Nanobody design against a VapC family toxin

The binder covers a mostly helical surface on a type II toxin-antitoxin system VapC family toxin from Chloroflexota. The patch takes in short helices near the start of the chain, a proline-containing loop between them, and aromatic side chains from further along the sequence. Structures and reported effects on binding all come from computation, with no experiment behind them.

Target sequence: MNYLLDTCVINELISTHPNPDVIGFVDSLEQEEIYLSVITVGEITKGIHLLPNSERKRQLETWLRDAFLARFDGHILPLDTKVFMRWGELSANLERLGLPPASAMDSLIAATALTHQMVLVTMHEDDFRNTQLEIVNPW

Starting nanobody (VHH): QVQLQESGGGLVQAGGSLRLSCVASGRDIKDYYNVWFRQAPGKERKFVAAIYDDDTRYAESVKGRFTISRDNAKNTVHLQMNSLKPEDTAVYYCHSRDGWDLEFYWGKGTQVTVSS

Backbone model:
Amino acid sequence: MNYLLDTCVINELISTHPNPDVIGFVDSLEQEEIYLSVITVGEITKGIHLLPNSERKRQLETWLRDAFLARFDGHILPLDTKVFMRWGELSANLERLGLPPASAMDSLIAATALTHQMVLVTMHEDDFRNTQLEIVNPW
Amino acid sequence: QVQLQESGGGLVQAGGSLRLSCVASGRDIKDYYNVWFRQAPGKERKFVAAIYDDDTRYAESVKGRFTISRDNAKNTVHLQMNSLKPEDTAVYYCHSRDGWDLEFYWGKGTQVTVSS
């Protein structure tokens, strides 16, 4: 089974006192099963650049380039044509049902998971409830 | 590099006590988030207790019965398990992680069996 990690999972894993249930779930998965969206890379990059200038910010920038991207090399999924077609289908289905749309980023993450038949790992399961995704909330 | 070795498991009667130990080599445990997990037969691996710095956390099912501690000089994490119940029967795994660079390590596990 392949898993797409939402950005909140990465933020939890790198926090000072991470939730042990999140750790237990993610750290029990095989590396070959774990994937990210390019959206998550962008969100982490944005978060680092919003930090005040400091040694910690510099360390996180180095970590992003030298460790994080290398660890997930080959497992960072792009927003390609297949994903955008799935996004269109998902968005149309939600609109037909009169349901509120997820944010653009959330709906693209959902489309990525659906396209690649992955389980989405997130704390925000309510944001994805109407997408027919298989979701794990390890929190 | 980093290796975790659990010990202290075994067979015990309900109401009894065991003390698990996890000895780390290759890195200092004080710099890690250290966790005990357990896996009952046919079930998913579940959180038991965690320690980072002097902050401790426990699963609700073990609060008041189990105590996690560490000995930085011996590079060891302990789990004192008191008032053991048959539902505590599981393989207990030591886990250490450095959240900042996403490194983590698992021990091989130690069997705890609590008979009624």

Residues are numbered sequentially along each chain, without an antibody numbering scheme. In the starting model, the binder's Tyr33 (CDR1), Tyr52 (CDR2) and framework Phe47 rest against the target's Pro18, His17 and Pro20, respectively, while framework Phe37 covers the target's Ile23 and Gly24. His95, Arg97 and Phe104 of CDR3 join framework Trp106 around the target's Asp27. Further along CDR3, Trp100 and Leu102 reach a largely hydrophobic area around the target's Trp63. Each variant is made from the best design so far and compared with it, and all changes are in the binder.

The first variant, G99W in CDR3, is strongly disfavored by the calculation. Gly99 only grazes the target's Leu13 and Ile14, and with tryptophan there the nanobody can no longer be placed reliably. Those hydrophobic neighbors might seem to invite a large ring, but a rigid, bulky side chain may be hard to accommodate at this point in the loop.

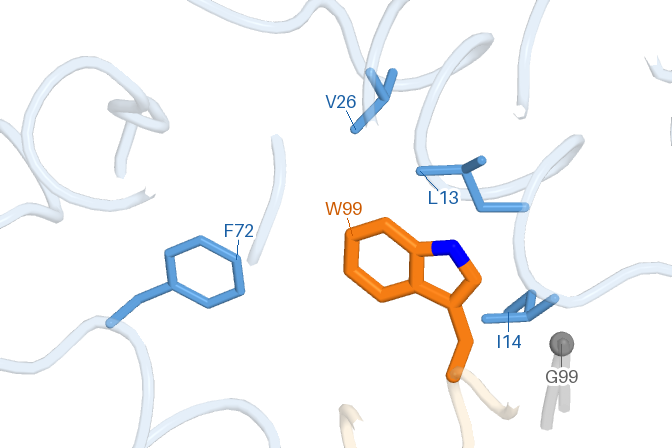
G99W beside the target's Leu13, Ile14, Val26 and Phe72, with the old side chain in gray, the new one in orange and target residues in blue. Dashes in these pictures mark polar contacts in a single prediction; some don't hold up in repeat predictions, and the text doesn't count them.

D54G, in CDR2, is neither favored nor disfavored. Neither aspartate nor glycine makes a lasting contact with the target, which fits the lack of effect. The nearby binder residue Tyr52 loses its contact with the target's His17 at no evident cost. The starting design remains the best so far.

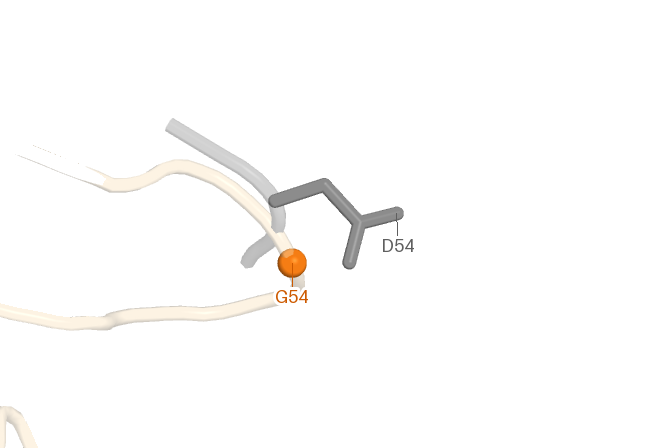
D54G, with no target residue close enough to be drawn.

The calculation favors D101K, a charge reversal in CDR3. Asp101 lies at the fringe of the target's Trp63 and Arg71, and Lys101 has no persistent partner, so the contacts do not explain the gain. An effect on loop shape or longer-range electrostatics is possible. Lys101 is carried forward.

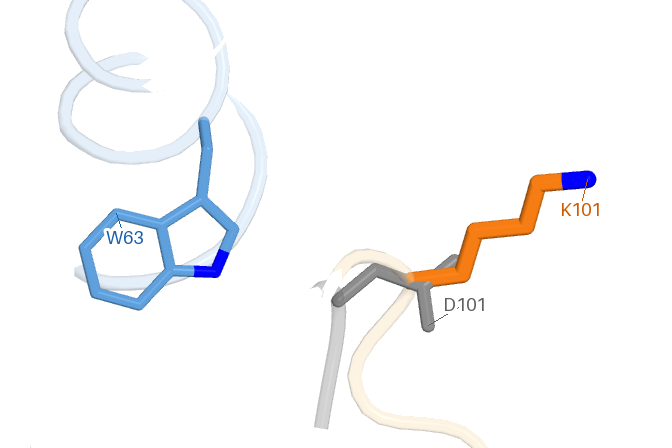
D101K near the target's Trp63.

R97Y, also in CDR3, is heavily disfavored. Arg97 forms a salt bridge with the target's Asp27, hydrogen bonds to the backbone of Leu13, and lies against Leu13 and Ile23. The tyrosine variant has no dependable binding arrangement. Arginine probably suits this spot because its long chain can cover hydrophobic residues while its charged tip pairs with the aspartate.

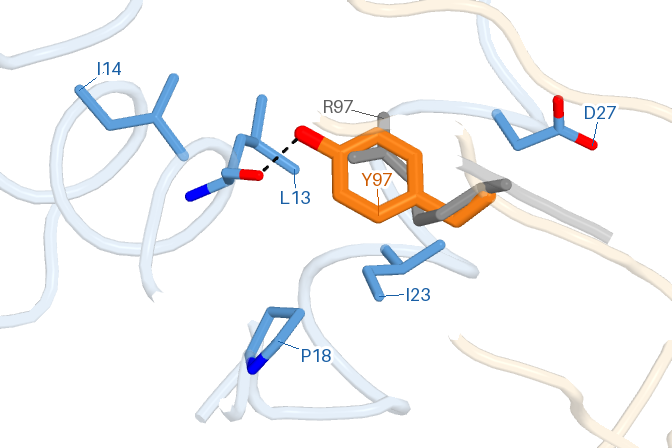
R97Y among the target's Leu13, Ile14, Pro18, Ile23 and Asp27.

A smaller replacement, R97N, is also strongly disfavored, and again the position of the nanobody becomes uncertain. Asparagine can donate hydrogen bonds, but it lacks the reach and charge of Arg97 for pairing with the target's Asp27. Bulk alone is therefore unlikely to account for the tyrosine result.

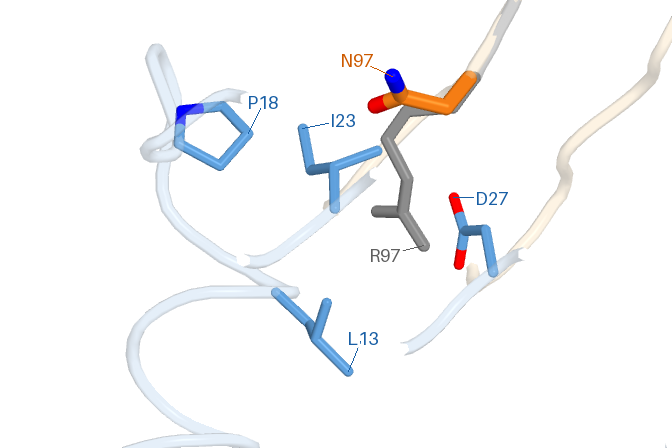
R97N laid onto the earlier design's pose, with the target's Leu13, Pro18, Ile23 and Asp27.

H95Y, at the base of CDR3, is disfavored by a wide margin. His95 sits against the target's Asp27 and hydrogen bonds to it, whereas the tyrosine variant yields no trustworthy model of the complex. Tyrosine can also bond to a carboxylate, but its hydroxyl lies further from the backbone and may overshoot the position that histidine reaches.

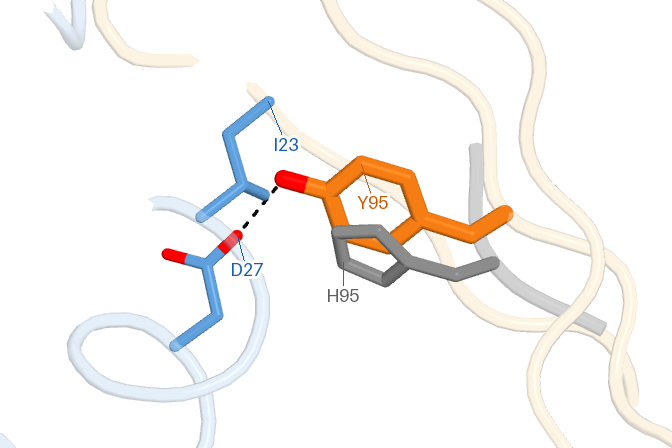
H95Y next to the target's Ile23 and Asp27.

The calculation strongly disfavors G99D. The glycine's slight contact with the target's Leu13 and Ile14 gives way to a complex that cannot be modelled with assurance. Aspartate is much smaller than tryptophan, so the difficulty here may be a charge held close to the backbone, in a mostly nonpolar setting.

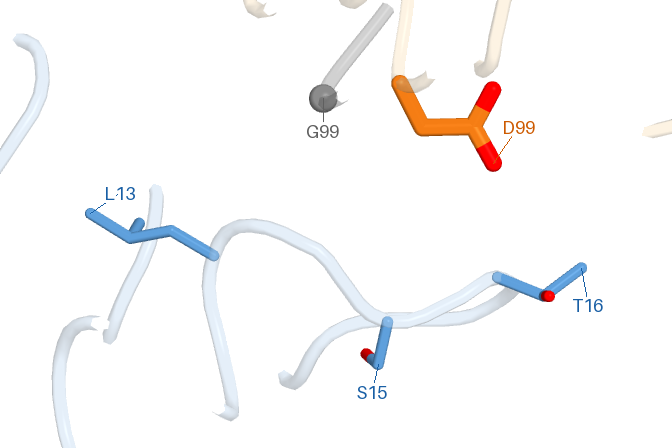
G99D laid onto the earlier design's pose, with the target's Leu13, Ser15 and Thr16.

The next variant combines D31G and Y33L in CDR1 with R97Y, and it is heavily disfavored. Asp31 has no regular contact to lose. Tyr33, in the best design so far, hydrogen bonds to the backbone of the target's Pro18 and touches Pro18 and Ile23, while Arg97 supplies the salt bridge to Asp27. No reliable placement emerges. Since R97Y alone has a similar result, little can be concluded about the CDR1 changes.

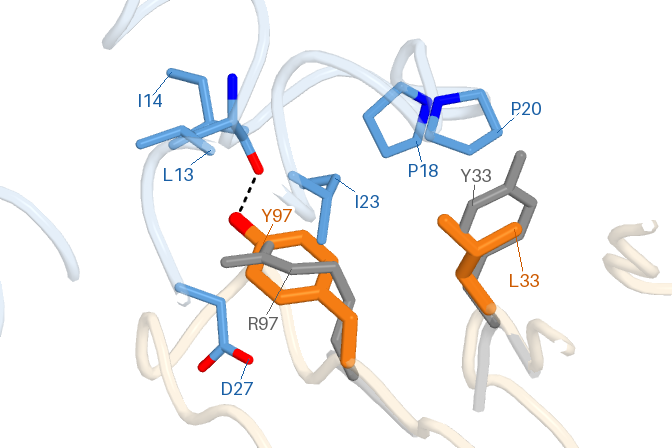
R97Y and Y33L with the target's Leu13, Ile14, Pro18, Pro20, Ile23 and Asp27.

Y33L, H95Y and R97Y together are likewise strongly disfavored, leaving the binding geometry unresolved. The variant replaces the tyrosine at the target's Pro18 and both side chains that make polar bonds to Asp27. Either CDR3 change is damaging by itself, so the effect of Leu33 stays hidden.

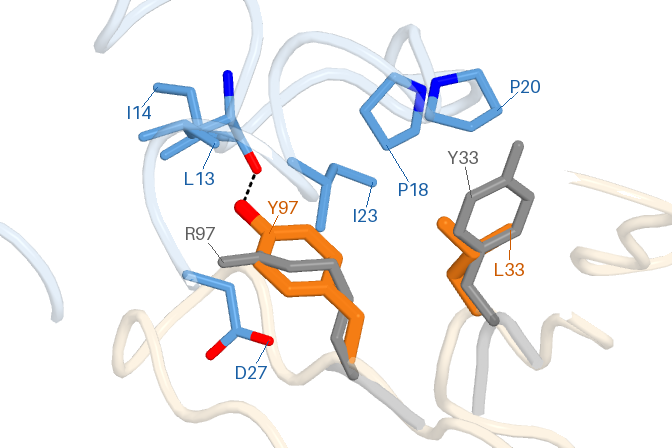
R97Y and Y33L from this variant, beside the target's Leu13, Ile14, Pro18, Pro20, Ile23 and Asp27.

F104N, late in CDR3, leaves the calculation about where it was. Phe104 rests against the target's Asp27, and asparagine keeps that contact while adding a hydrogen bond. The binder's Tyr52 meanwhile slips off the target's His17. The new bond may simply offset the loss of aromatic surface, a reminder that an extra hydrogen bond need not improve a design. Phe104 is retained.

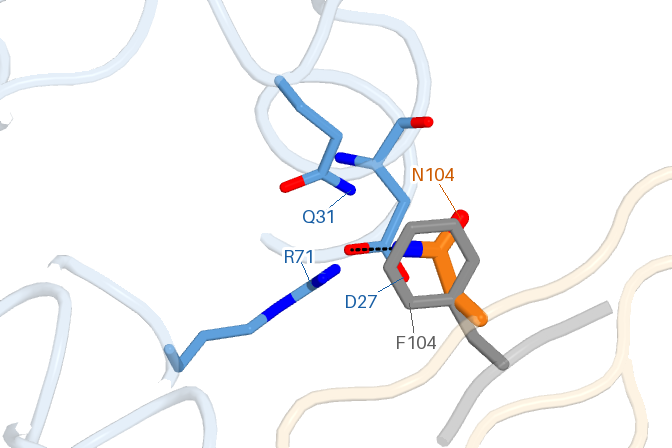
F104N with the target's Asp27, Gln31 and Arg71.

The combination of Y33L, R57Q and G99K is favored by the calculation. Leu33 still touches the target's Pro18 but gives up the tyrosine's backbone hydrogen bond and its contact with Ile23. In CDR2, Arg57 skims the target from His17 to Pro20, and Gln57 skims only Pro18 and Pro20. Lys99 has no stable contact, and the binder's Tyr52 loses its hold on the target's His17.

These contacts offer no clear reason for the gain, and no single change can be credited. The result does show that position 99 need not be glycine, at least alongside these other changes. Lysine's flexible chain may carry its charge out to solvent in a way that aspartate cannot, without the rigid bulk of tryptophan. All three changes are carried forward.

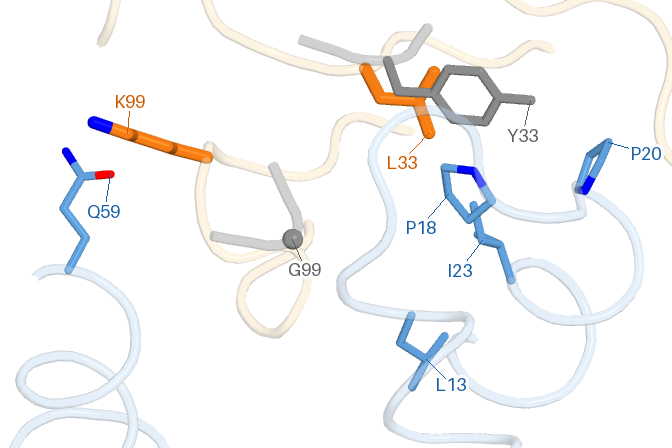
Y33L and G99K with the target's Leu13, Pro18, Pro20, Ile23 and Gln59.

On this new background, H95Y is again strongly disfavored. His95 still hydrogen bonds to the target's Asp27, and replacing it leaves no credible docked arrangement. The changes elsewhere have evidently not made tyrosine acceptable here.

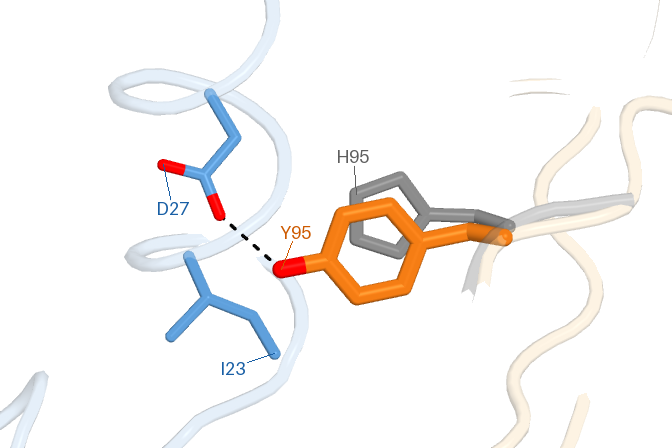
H95Y beside the target's Ile23 and Asp27.

The calculation favors L33I. Both isomers lie against the target's Pro18, and the visible differences appear elsewhere. The binder's Tyr52 regains His17, settles against Pro18 and hydrogen bonds to the Pro18 backbone, as Tyr33 once did. In exchange, the binder's Asp55 loses a hydrogen bond to the target's His17, and Trp100 loses its packing against the target's Trp63. Isoleucine branches closer to the backbone than leucine, which may let Tyr52 fit the target loop more closely. This variant becomes the best design so far.

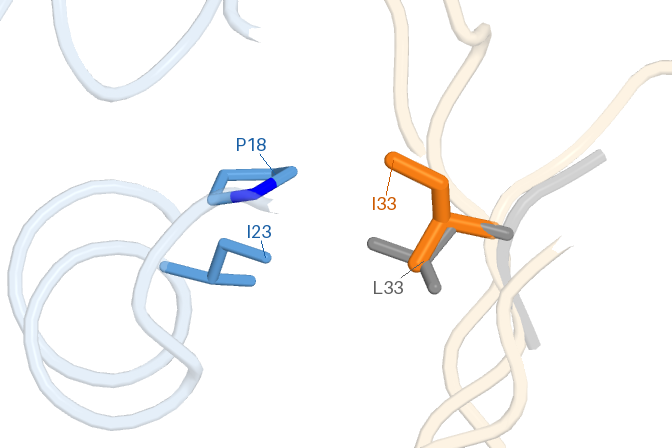
L33I near the target's Pro18 and Ile23.

R97Y, now made alongside Ile33, is heavily disfavored once more, though this time the model is clear enough to read. Arg97 in this background touches the target's Leu13 and Ile23 and forms the salt bridge to Asp27. Tyr97 keeps the nonpolar contacts, adds Pro18 and hydrogen bonds to the Leu13 backbone. The binder's Lys99 also reaches the target's Ile14 and the Ser15 backbone, and Trp100 returns to Trp63.

However, the salt bridge is gone, as is the hydrogen bond from the binder's Trp106 to the Asp27 backbone. This suggests that the interactions with Asp27 are worth more than all the added contact.

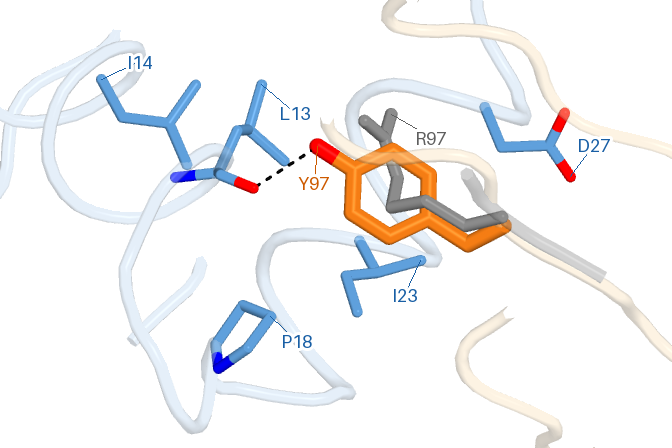
R97Y with the target's Leu13, Ile14, Pro18, Ile23 and Asp27.

H95Y is strongly disfavored in the Ile33 design too. With the hydrogen-bonding histidine removed from beside the target's Asp27, the nanobody again finds no well-defined position. The same result across different backgrounds points to a local requirement at position 95.

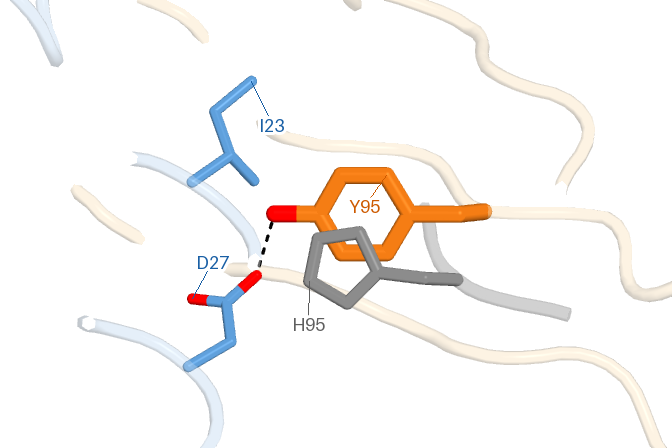
H95Y in the Ile33 design, with the target's Ile23 and Asp27.

The calculation heavily disfavors Y52I combined with H95Y and R97Y. This removes the ring that covers the target's His17 and Pro18, its hydrogen bond to the Pro18 backbone, and the histidine and arginine partners of Asp27. The resulting complex is too uncertain to interpret. The CDR3 changes are each enough to explain the outcome, so Ile52 cannot be judged separately.

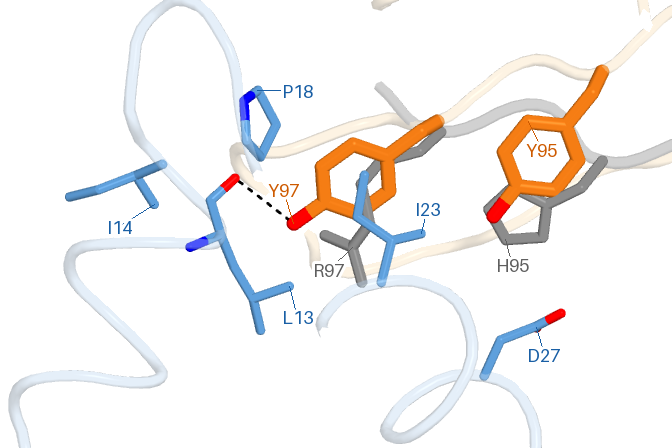
R97Y and H95Y with the target's Leu13, Ile14, Pro18, Ile23 and Asp27.

The best design overall is the L33I variant, which differs from the start by Y33I, R57Q, G99K and D101K. The calculation favors it strongly over the starting nanobody, although its predicted interface is only moderately confident.

Final sequence: QVQLQESGGGLVQAGGSLRLSCVASGRDIKDYINVWFRQAPGKERKFVAAIYDDDTQYAESVKGRFTISRDNAKNTVHLQMNSLKPEDTAVYYCHSRDKWKLEFYWGKGTQVTVSS

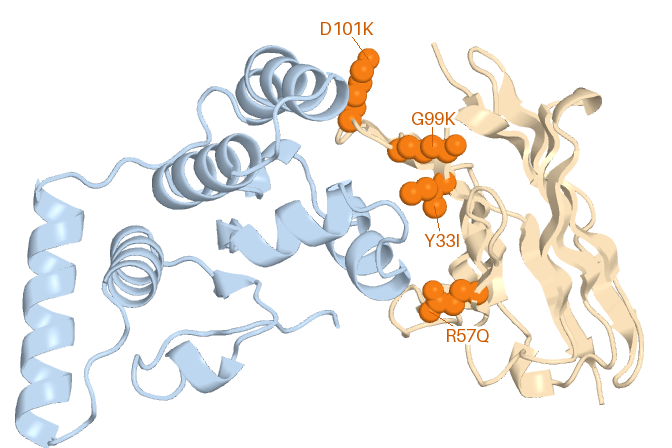
The whole final complex, with the target in pale blue, the binder in pale orange and side chains that differ from the start as orange spheres.

The predictions favor, above all, a binder that satisfies the target's Asp27. His95 provides a hydrogen bond, and Arg97 provides a salt bridge while covering the target's Leu13 and Ile23. Trp106 bonds to the Asp27 backbone, and neighboring position 104 accepts either phenylalanine or asparagine. At the target's His17 and Pro18, the favored arrangement is isoleucine rather than leucine at binder position 33, with Tyr52 supplying a ring and a hydrogen bond to the backbone.

The rest of the modelled interface is mainly hydrophobic. The binder's Phe37 meets the target's Gly24, Phe47 and Gln57 meet Pro20, and Leu102 lies against Trp63, Phe68 and Phe72, with the Trp100 backbone hydrogen bonded to Trp63. Of these, only position 57 is varied, and never alone, so their individual importance is untested. Lysine is favored over aspartate at 101 and accepted at 99, despite making no lasting contact at either. The predictions argue against tyrosine at 95, tyrosine or asparagine at 97, and tryptophan or aspartate at 99, and against trading the bonds to Asp27 for more contact elsewhere.